Student: The target, a DUF6415 family natural product biosynthesis protein from Streptomyces, offers helices that mix small hydrophobic residues with lysines and arginines, beside loops bearing exposed leucines. How can a minibinder cover the greasy patches while accommodating so much positive charge?

Target: MNGTSLETQGLPLAPVTVRAAAAWFIAQPTLPRHGTVKGFEADFRKVLDALIPRAEELAAALPTDDVTAKVALAGVRKARQRLDEPEAAGLHGEVERVKQIARSVIAMCNHYDSLSGVRTCLLCDKPIEDSDAWEHYQQAGLTGGPAQPGRVHVACARTVRRP

Starting binder: MSVKEIFRRFSEKFGGFLSRKMQNKMRKVFRIARGIARSDDDDDDDDDDEIDERVEEILRRFIREFLRAKYGADFDDDDEAVETMFDSVIR

The predicted pose of the binder on its target:
Amino acid sequence: MNGTSLETQGLPLAPVTVRAAAAWFIAQPTLPRHGTVKGFEADFRKVLDALIPRAEELAAALPTDDVTAKVALAGVRKARQRLDEPEAAGLHGEVERVKQIARSVIAMCNHYDSLSGVRTCLLCDKPIEDSDAWEHYQQAGLTGGPAQPGRVHVACARTVRRP
Amino acid sequence: MSVKEIFRRFSEKFGGFLSRKMQNKMRKVFRIARGIARSDDDDDDDDDDEIDERVEEILRRFIREFLRAKYGADFDDDDEAVETMFDSVIR
């Protein structure tokens, strides 16, 4: 199978790989070596430099009062703040600074998915990709109003139906 | 505006983005907020446009948890996104 790309959306890495790297870095219980921290920072910066303008383009195409667009642009401003933070004096401070950048990587990936119309499985909270089998999932409204439709992976729906 | 109407609006606008876990949390939050509104009733000759500030705080905390779940831990410190979503429900 050719045509699969780690850089499908212009990112240096595939979105799944980028999220995994950021999540891994955030979750580390011990401090990585300084050179490792700098390597992750460089990768996260490249991702944000590519992703922020694309998120802004998508948000600009939506109505000015669109909540999803406004929330994404708030995320852009936070990411830019983090990218502008000066280097800390020691390794612990540098790790914390880069963890914040990593959090913005994850957030911007999620904003981009929402702006692109990617739906999330209501059972596992993961994206429903174009190639995934999915089915409609009907939920009752909180206050007795109309049920709000959603989507779930077929595999996740089978899991809930089995003992 | 009543607590029931606030949560009806939230469910209408954002219900399709709520996972099963977040829906369960929203139900708990709704019960707490409704209990607060009933326990502190003043005279009813006021306009019913003002919302109890404790209910507003509970809604903001729920919105923060929702944004954290949907977009990542990034929103623990981002009041702008919380206020954007809060305003979309209240107004």

Tutor: Each step tests mutations on the reference, the best design so far. All structures and binding changes come from a model's assessment of the predicted interface, not from measurement.

Student: Take F75M first. The binder's F75 only grazes target H111.

Tutor: It is predicted to be deleterious, and the variant has no reliable binding pose. So light a contact hardly explains that; perhaps the ring supports the binder's own loop.

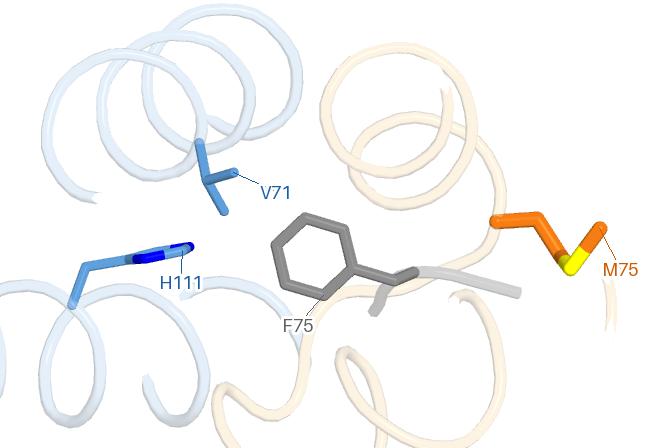
F75M overlaid on the earlier pose near target V71 and H111, with the old side chain gray, the new one orange and target residues blue. Here and below, any dashes link polar atoms that lie close in one sampled model; the text goes by what most predictions agree on, which may be fewer bonds.

Student: What about D74W with D78Q? Binder D74 forms a salt bridge with target R82 and lies against R103 and A107; binder D78 has no consistent contact.

Tutor: Expect a weaker binder, with no confident placement. Removing two acids near a basic patch is a plausible cause, though their effects cannot be separated.

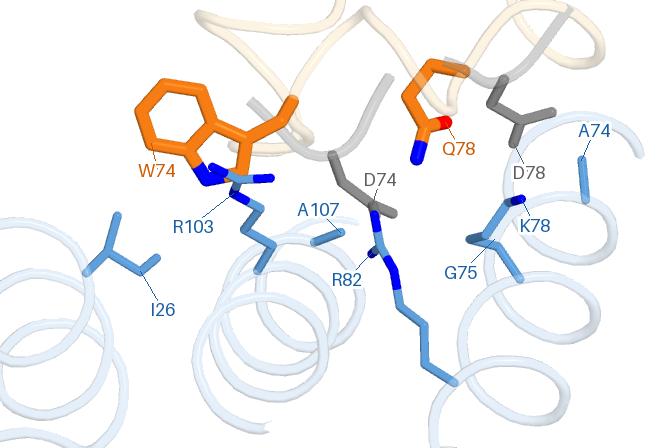
D74W and D78Q near target K78, R82, R103 and A107.

Student: Next come R27K, Y71E and S88D. On the target, R27 rests on L142 and S88 brushes V67, while Y71 packs against V71, N110 and H111 and makes a backbone hydrogen bond to N110.

Tutor: The set is predicted to be strongly deleterious, leaving no dependable pose. Trading a packed ring for a charge looks costly, but the other mutations may contribute.

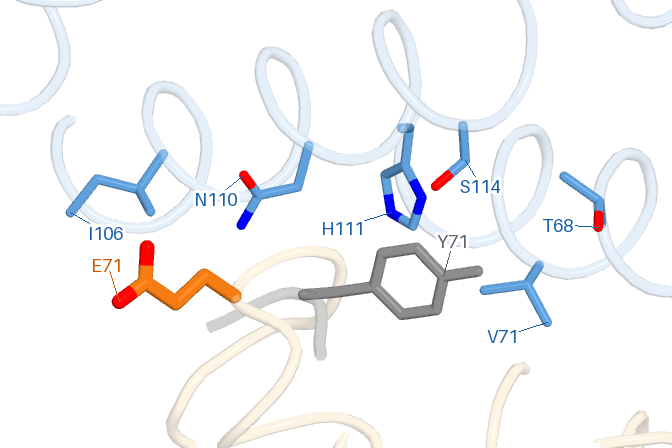
Y71E beside target V71, N110 and H111.

Student: And Y71L, with F14W and D77S? Besides the tyrosine's contacts, binder F14 touches target V67; binder D77 has no steady partner.

Tutor: This should be a much weaker binder, again without a credible pose. Leucine may not replace the broad ring, although neither step isolates Y71.

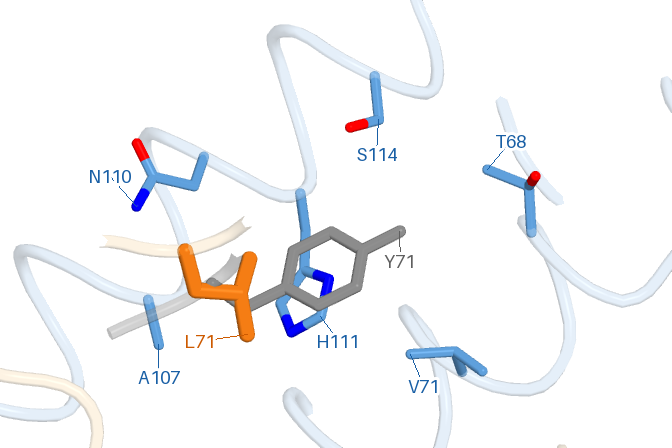
Y71L beside target V71, N110 and H111.

Student: How about R20M and E80Q? Binder R20 hydrogen-bonds backbone to backbone with target L122 and packs against L123. Binder E80 touches target A74 and pairs with R77.

Tutor: Together they are predicted to be deleterious, and the placement becomes uncertain. Glutamine cannot keep the salt bridge, which may matter, but methionine could share the blame.

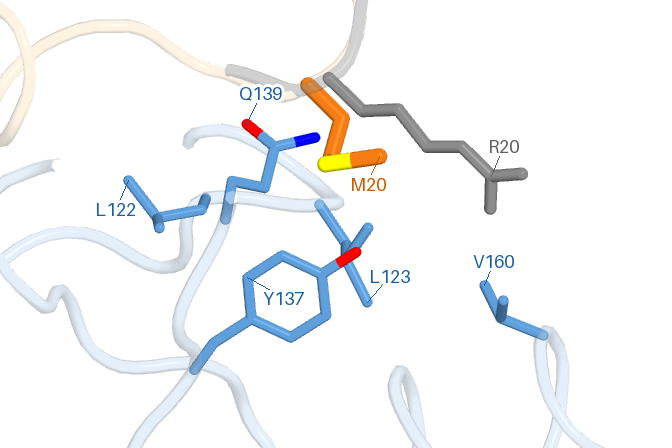
R20M near target L122, L123 and Y137.

Student: What does A73D do? The alanine just reaches target R103.

Tutor: It is predicted to be beneficial and becomes the reference. D73 still only skims R103, but binder D74 gains a salt bridge to target K78, and binder R27 a hydrogen bond to target A140's backbone. Extra negative charge probably suits this basic neighborhood.

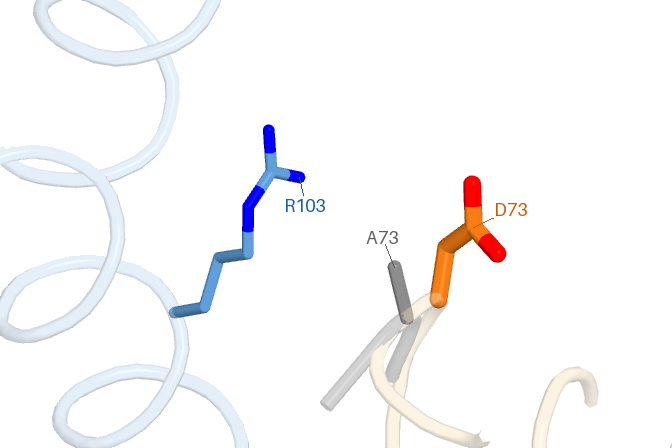
A73D next to target R103.

Student: Suppose R20V comes alone, at that contact with target L122 and L123?

Tutor: The prediction is neutral, so the reference stays. Valine keeps both contacts and adds packing against target Y137. A backbone hydrogen bond needs no arginine side chain, which may explain the tolerance.

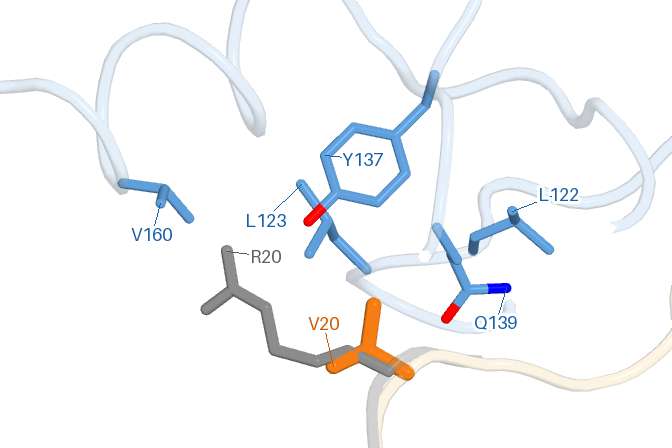
R20V near target L122, L123 and Y137.

Student: And M85F, where the methionine rests on target V67?

Tutor: A weaker binder is expected. Phenylalanine reaches both V67 and V71 on the target, and binder Q23 gains a hydrogen bond to target Q139, but binder A81 loses its packing on V71. The rigid ring may crowd its neighbor away.

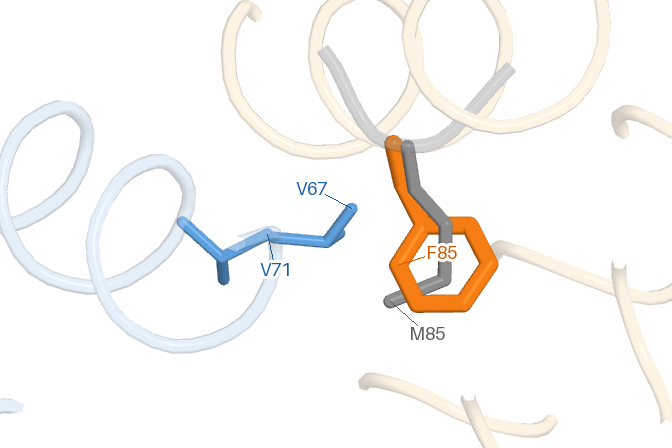
M85F against target V67 and V71.

Student: Binder L18 makes a backbone hydrogen bond to target Q139. What happens with L18A?

Tutor: That mutation is predicted to be deleterious. The bond survives, and binder Q23 even gains packing on target L142, so the contacts don't explain it. Leucine might brace the binder's loop.

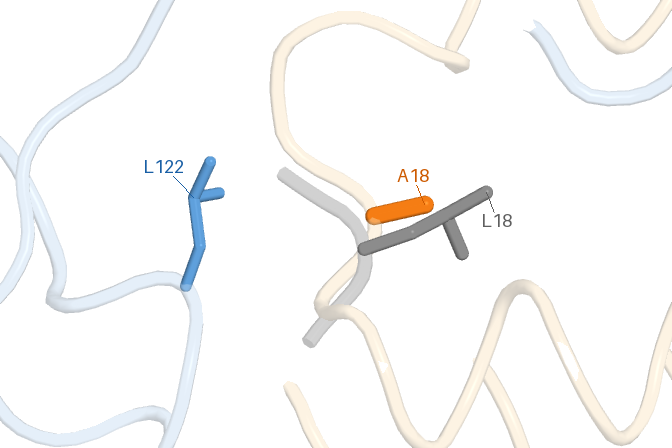
L18A near target L122.

Student: Now T84I, whose threonine lies against target K70.

Tutor: This is expected to be a stronger binder, and it takes over as the reference. Isoleucine keeps the same partner. Lysine has a long hydrocarbon stem, which a nonpolar side chain probably covers better than threonine does.

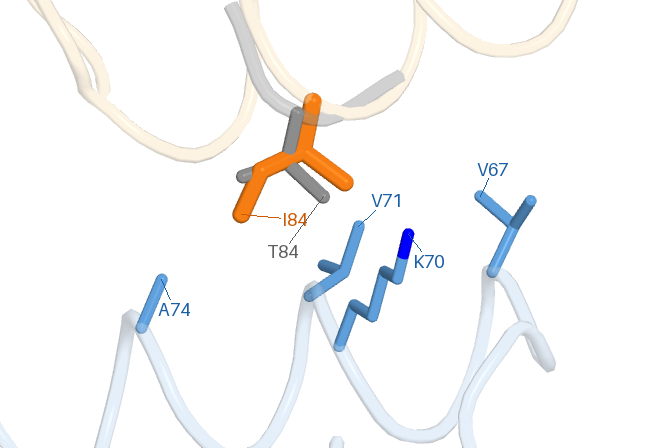
T84I among target V67, K70, V71 and A74.

Student: What of E12L with D79E? Binder E12 grazes target Q148, and in the reference binder D79 forms a salt bridge with target K78.

Tutor: The pair is predicted to be severely deleterious. L12 still grazes Q148, but E79 loses the bridge, and binder D74 loses its backbone hydrogen bond to K78 and its packing on target R103. Binder Q23 gains a hydrogen bond to target Q139. The longer acid may unsettle the loop, though E12L cannot be excluded.

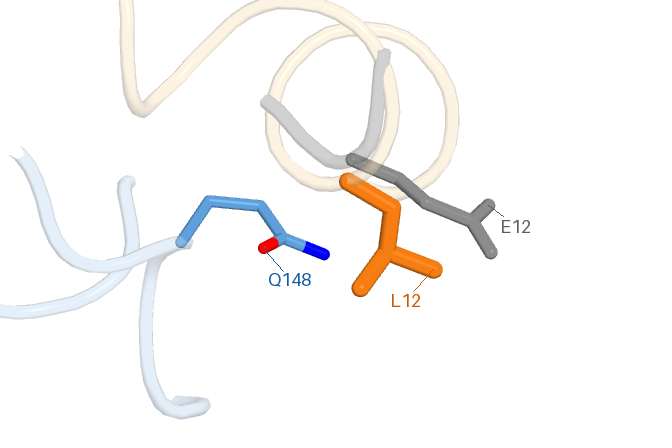
E12L near target Q148.

Student: Consider R8F and F14V. R8 skims target T143, while F14 packs against target V67.

Tutor: They come out neutral in the prediction and are not kept. F8 settles against T143, binder K4 loses its contact there, and V14 no longer holds V67. Gains and losses may cancel, or these contacts may matter little.

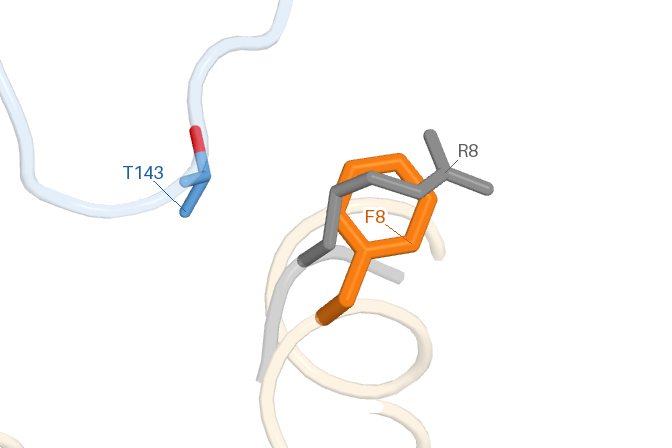
R8F beside target T143.

Student: And K4A, shortening the lysine that lies on target T143?

Tutor: Predicted binding is essentially unchanged, as is the reference. Alanine scarcely reaches T143, suggesting that this packing contributes little.

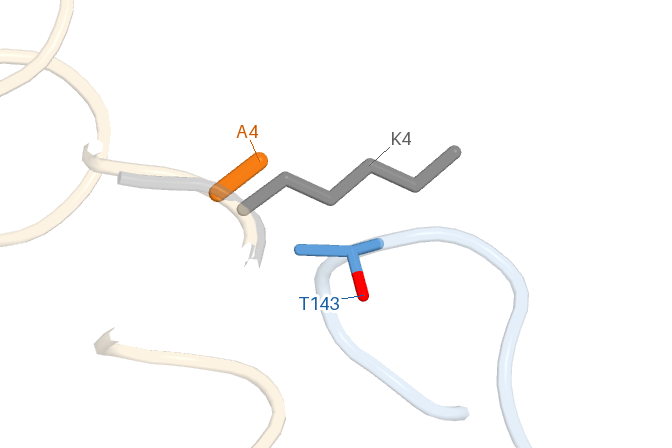
K4A beside target T143.

Student: Then S11E with K70R? Binder S11 lightly touches target L142 and Q148; binder K70 lightly touches target N110 and S114.

Tutor: The combination is predicted to be beneficial, and both enter the reference. E11 packs against target G141 and L142 and hydrogen-bonds to the L142 backbone, while R70 hydrogen-bonds to S114. Longer reach seems to turn glancing contacts into specific ones, but either mutation could carry the gain.

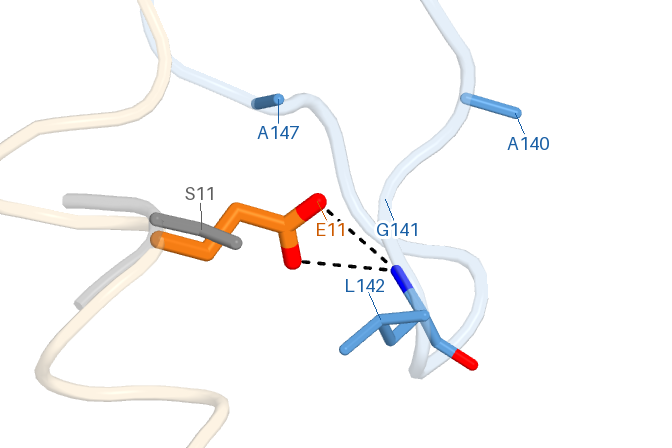
S11E beside target A140, G141, L142 and A147.

Student: What about K21R, where the lysine has no regular target partner?

Tutor: It is predicted to be neutral and is left behind. Arginine finds no partner either, and the charge is the same, so there is probably little for the target to sense.

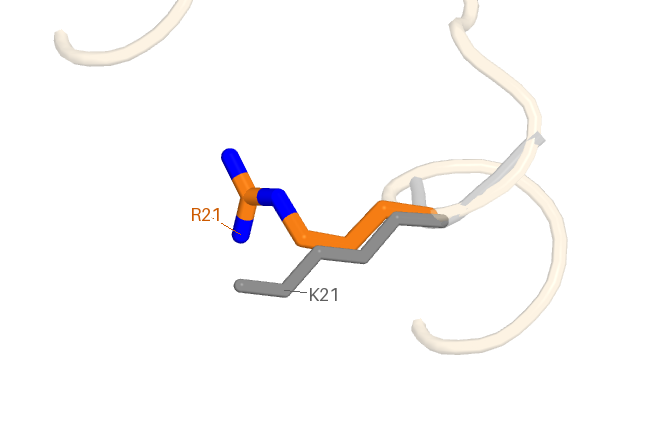
K21R, with no target residue close enough to draw.

Student: How do R20V, M26L and D77P fare together? R20 holds target L122 and L123, M26 lies on target L142, and D77 has no lasting contact.

Tutor: A stronger binder is expected, and all three are carried forward. V20 again adds target Y137, L26 stays on L142, and P77 has no steady partner. Binder D73 takes over the salt bridges to target K78 and R82 from binder D74, and packs on target A107. Proline may reshape the acidic loop. R20V alone was predicted neutral earlier, which points toward the other two or the combination.

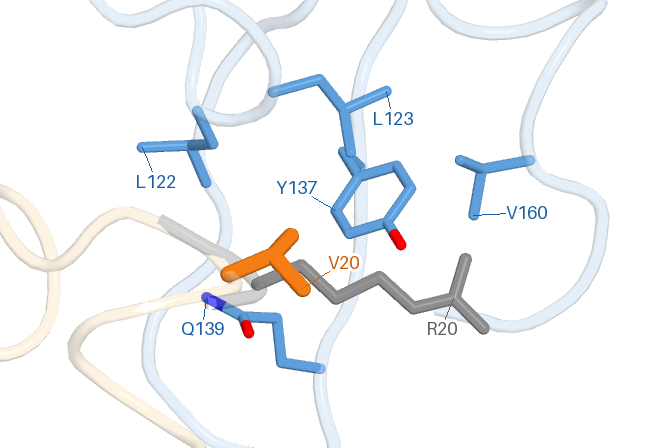
R20V near target L122, L123, Y137 and Q139.

Student: Which design is best overall?

Tutor: That one, combining S11E, R20V, M26L, K70R, A73D, D77P and T84I. It is predicted to be a far stronger binder than the start, with a confidently modelled interface.

Final binder: MSVKEIFRRFEEKFGGFLSVKMQNKLRKVFRIARGIARSDDDDDDDDDDEIDERVEEILRRFIREFLRARYGDDFDPDDEAVEIMFDSVIR

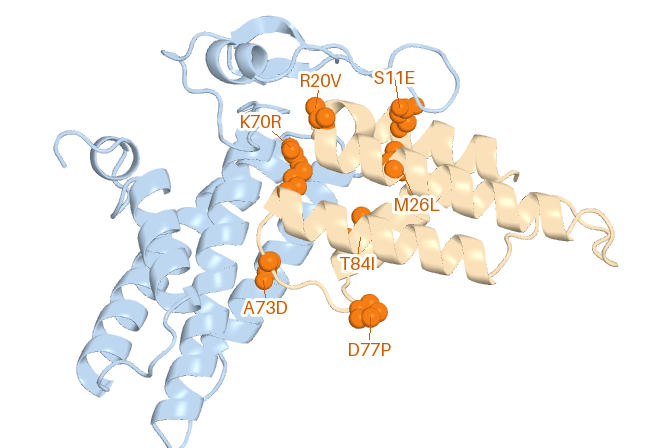
The final complex, with the target pale blue, the binder pale orange and side chains that differ from the start as orange spheres.

Student: So what does this target want from a binder?

Tutor: The predictions favor acids facing its basic patch: binder D73, D74, D79 and E80 pair with target K78, R82, R103 and R77. Nonpolar patches are covered by binder F7, L26, F30 and the stem of R27 around target L142, and by I84 on target K70 and V71. Binder Y71 appears to need its ring, though it was never changed alone.

Binder E11 and R70 supply hydrogen bonds to the target's L142 backbone and S114. Binder positions 18 and 20 bond through their backbones; 20 accepts valine or arginine, while 18 prefers leucine to alanine. Binder positions 4 and 21 tolerate the substitutions tried.

The predictions argue against phenylalanine at binder position 85 and methionine at 75. Less certainly, since those mutations came in groups, they discourage replacing Y71, neutralizing D74 or E80, or lengthening D79.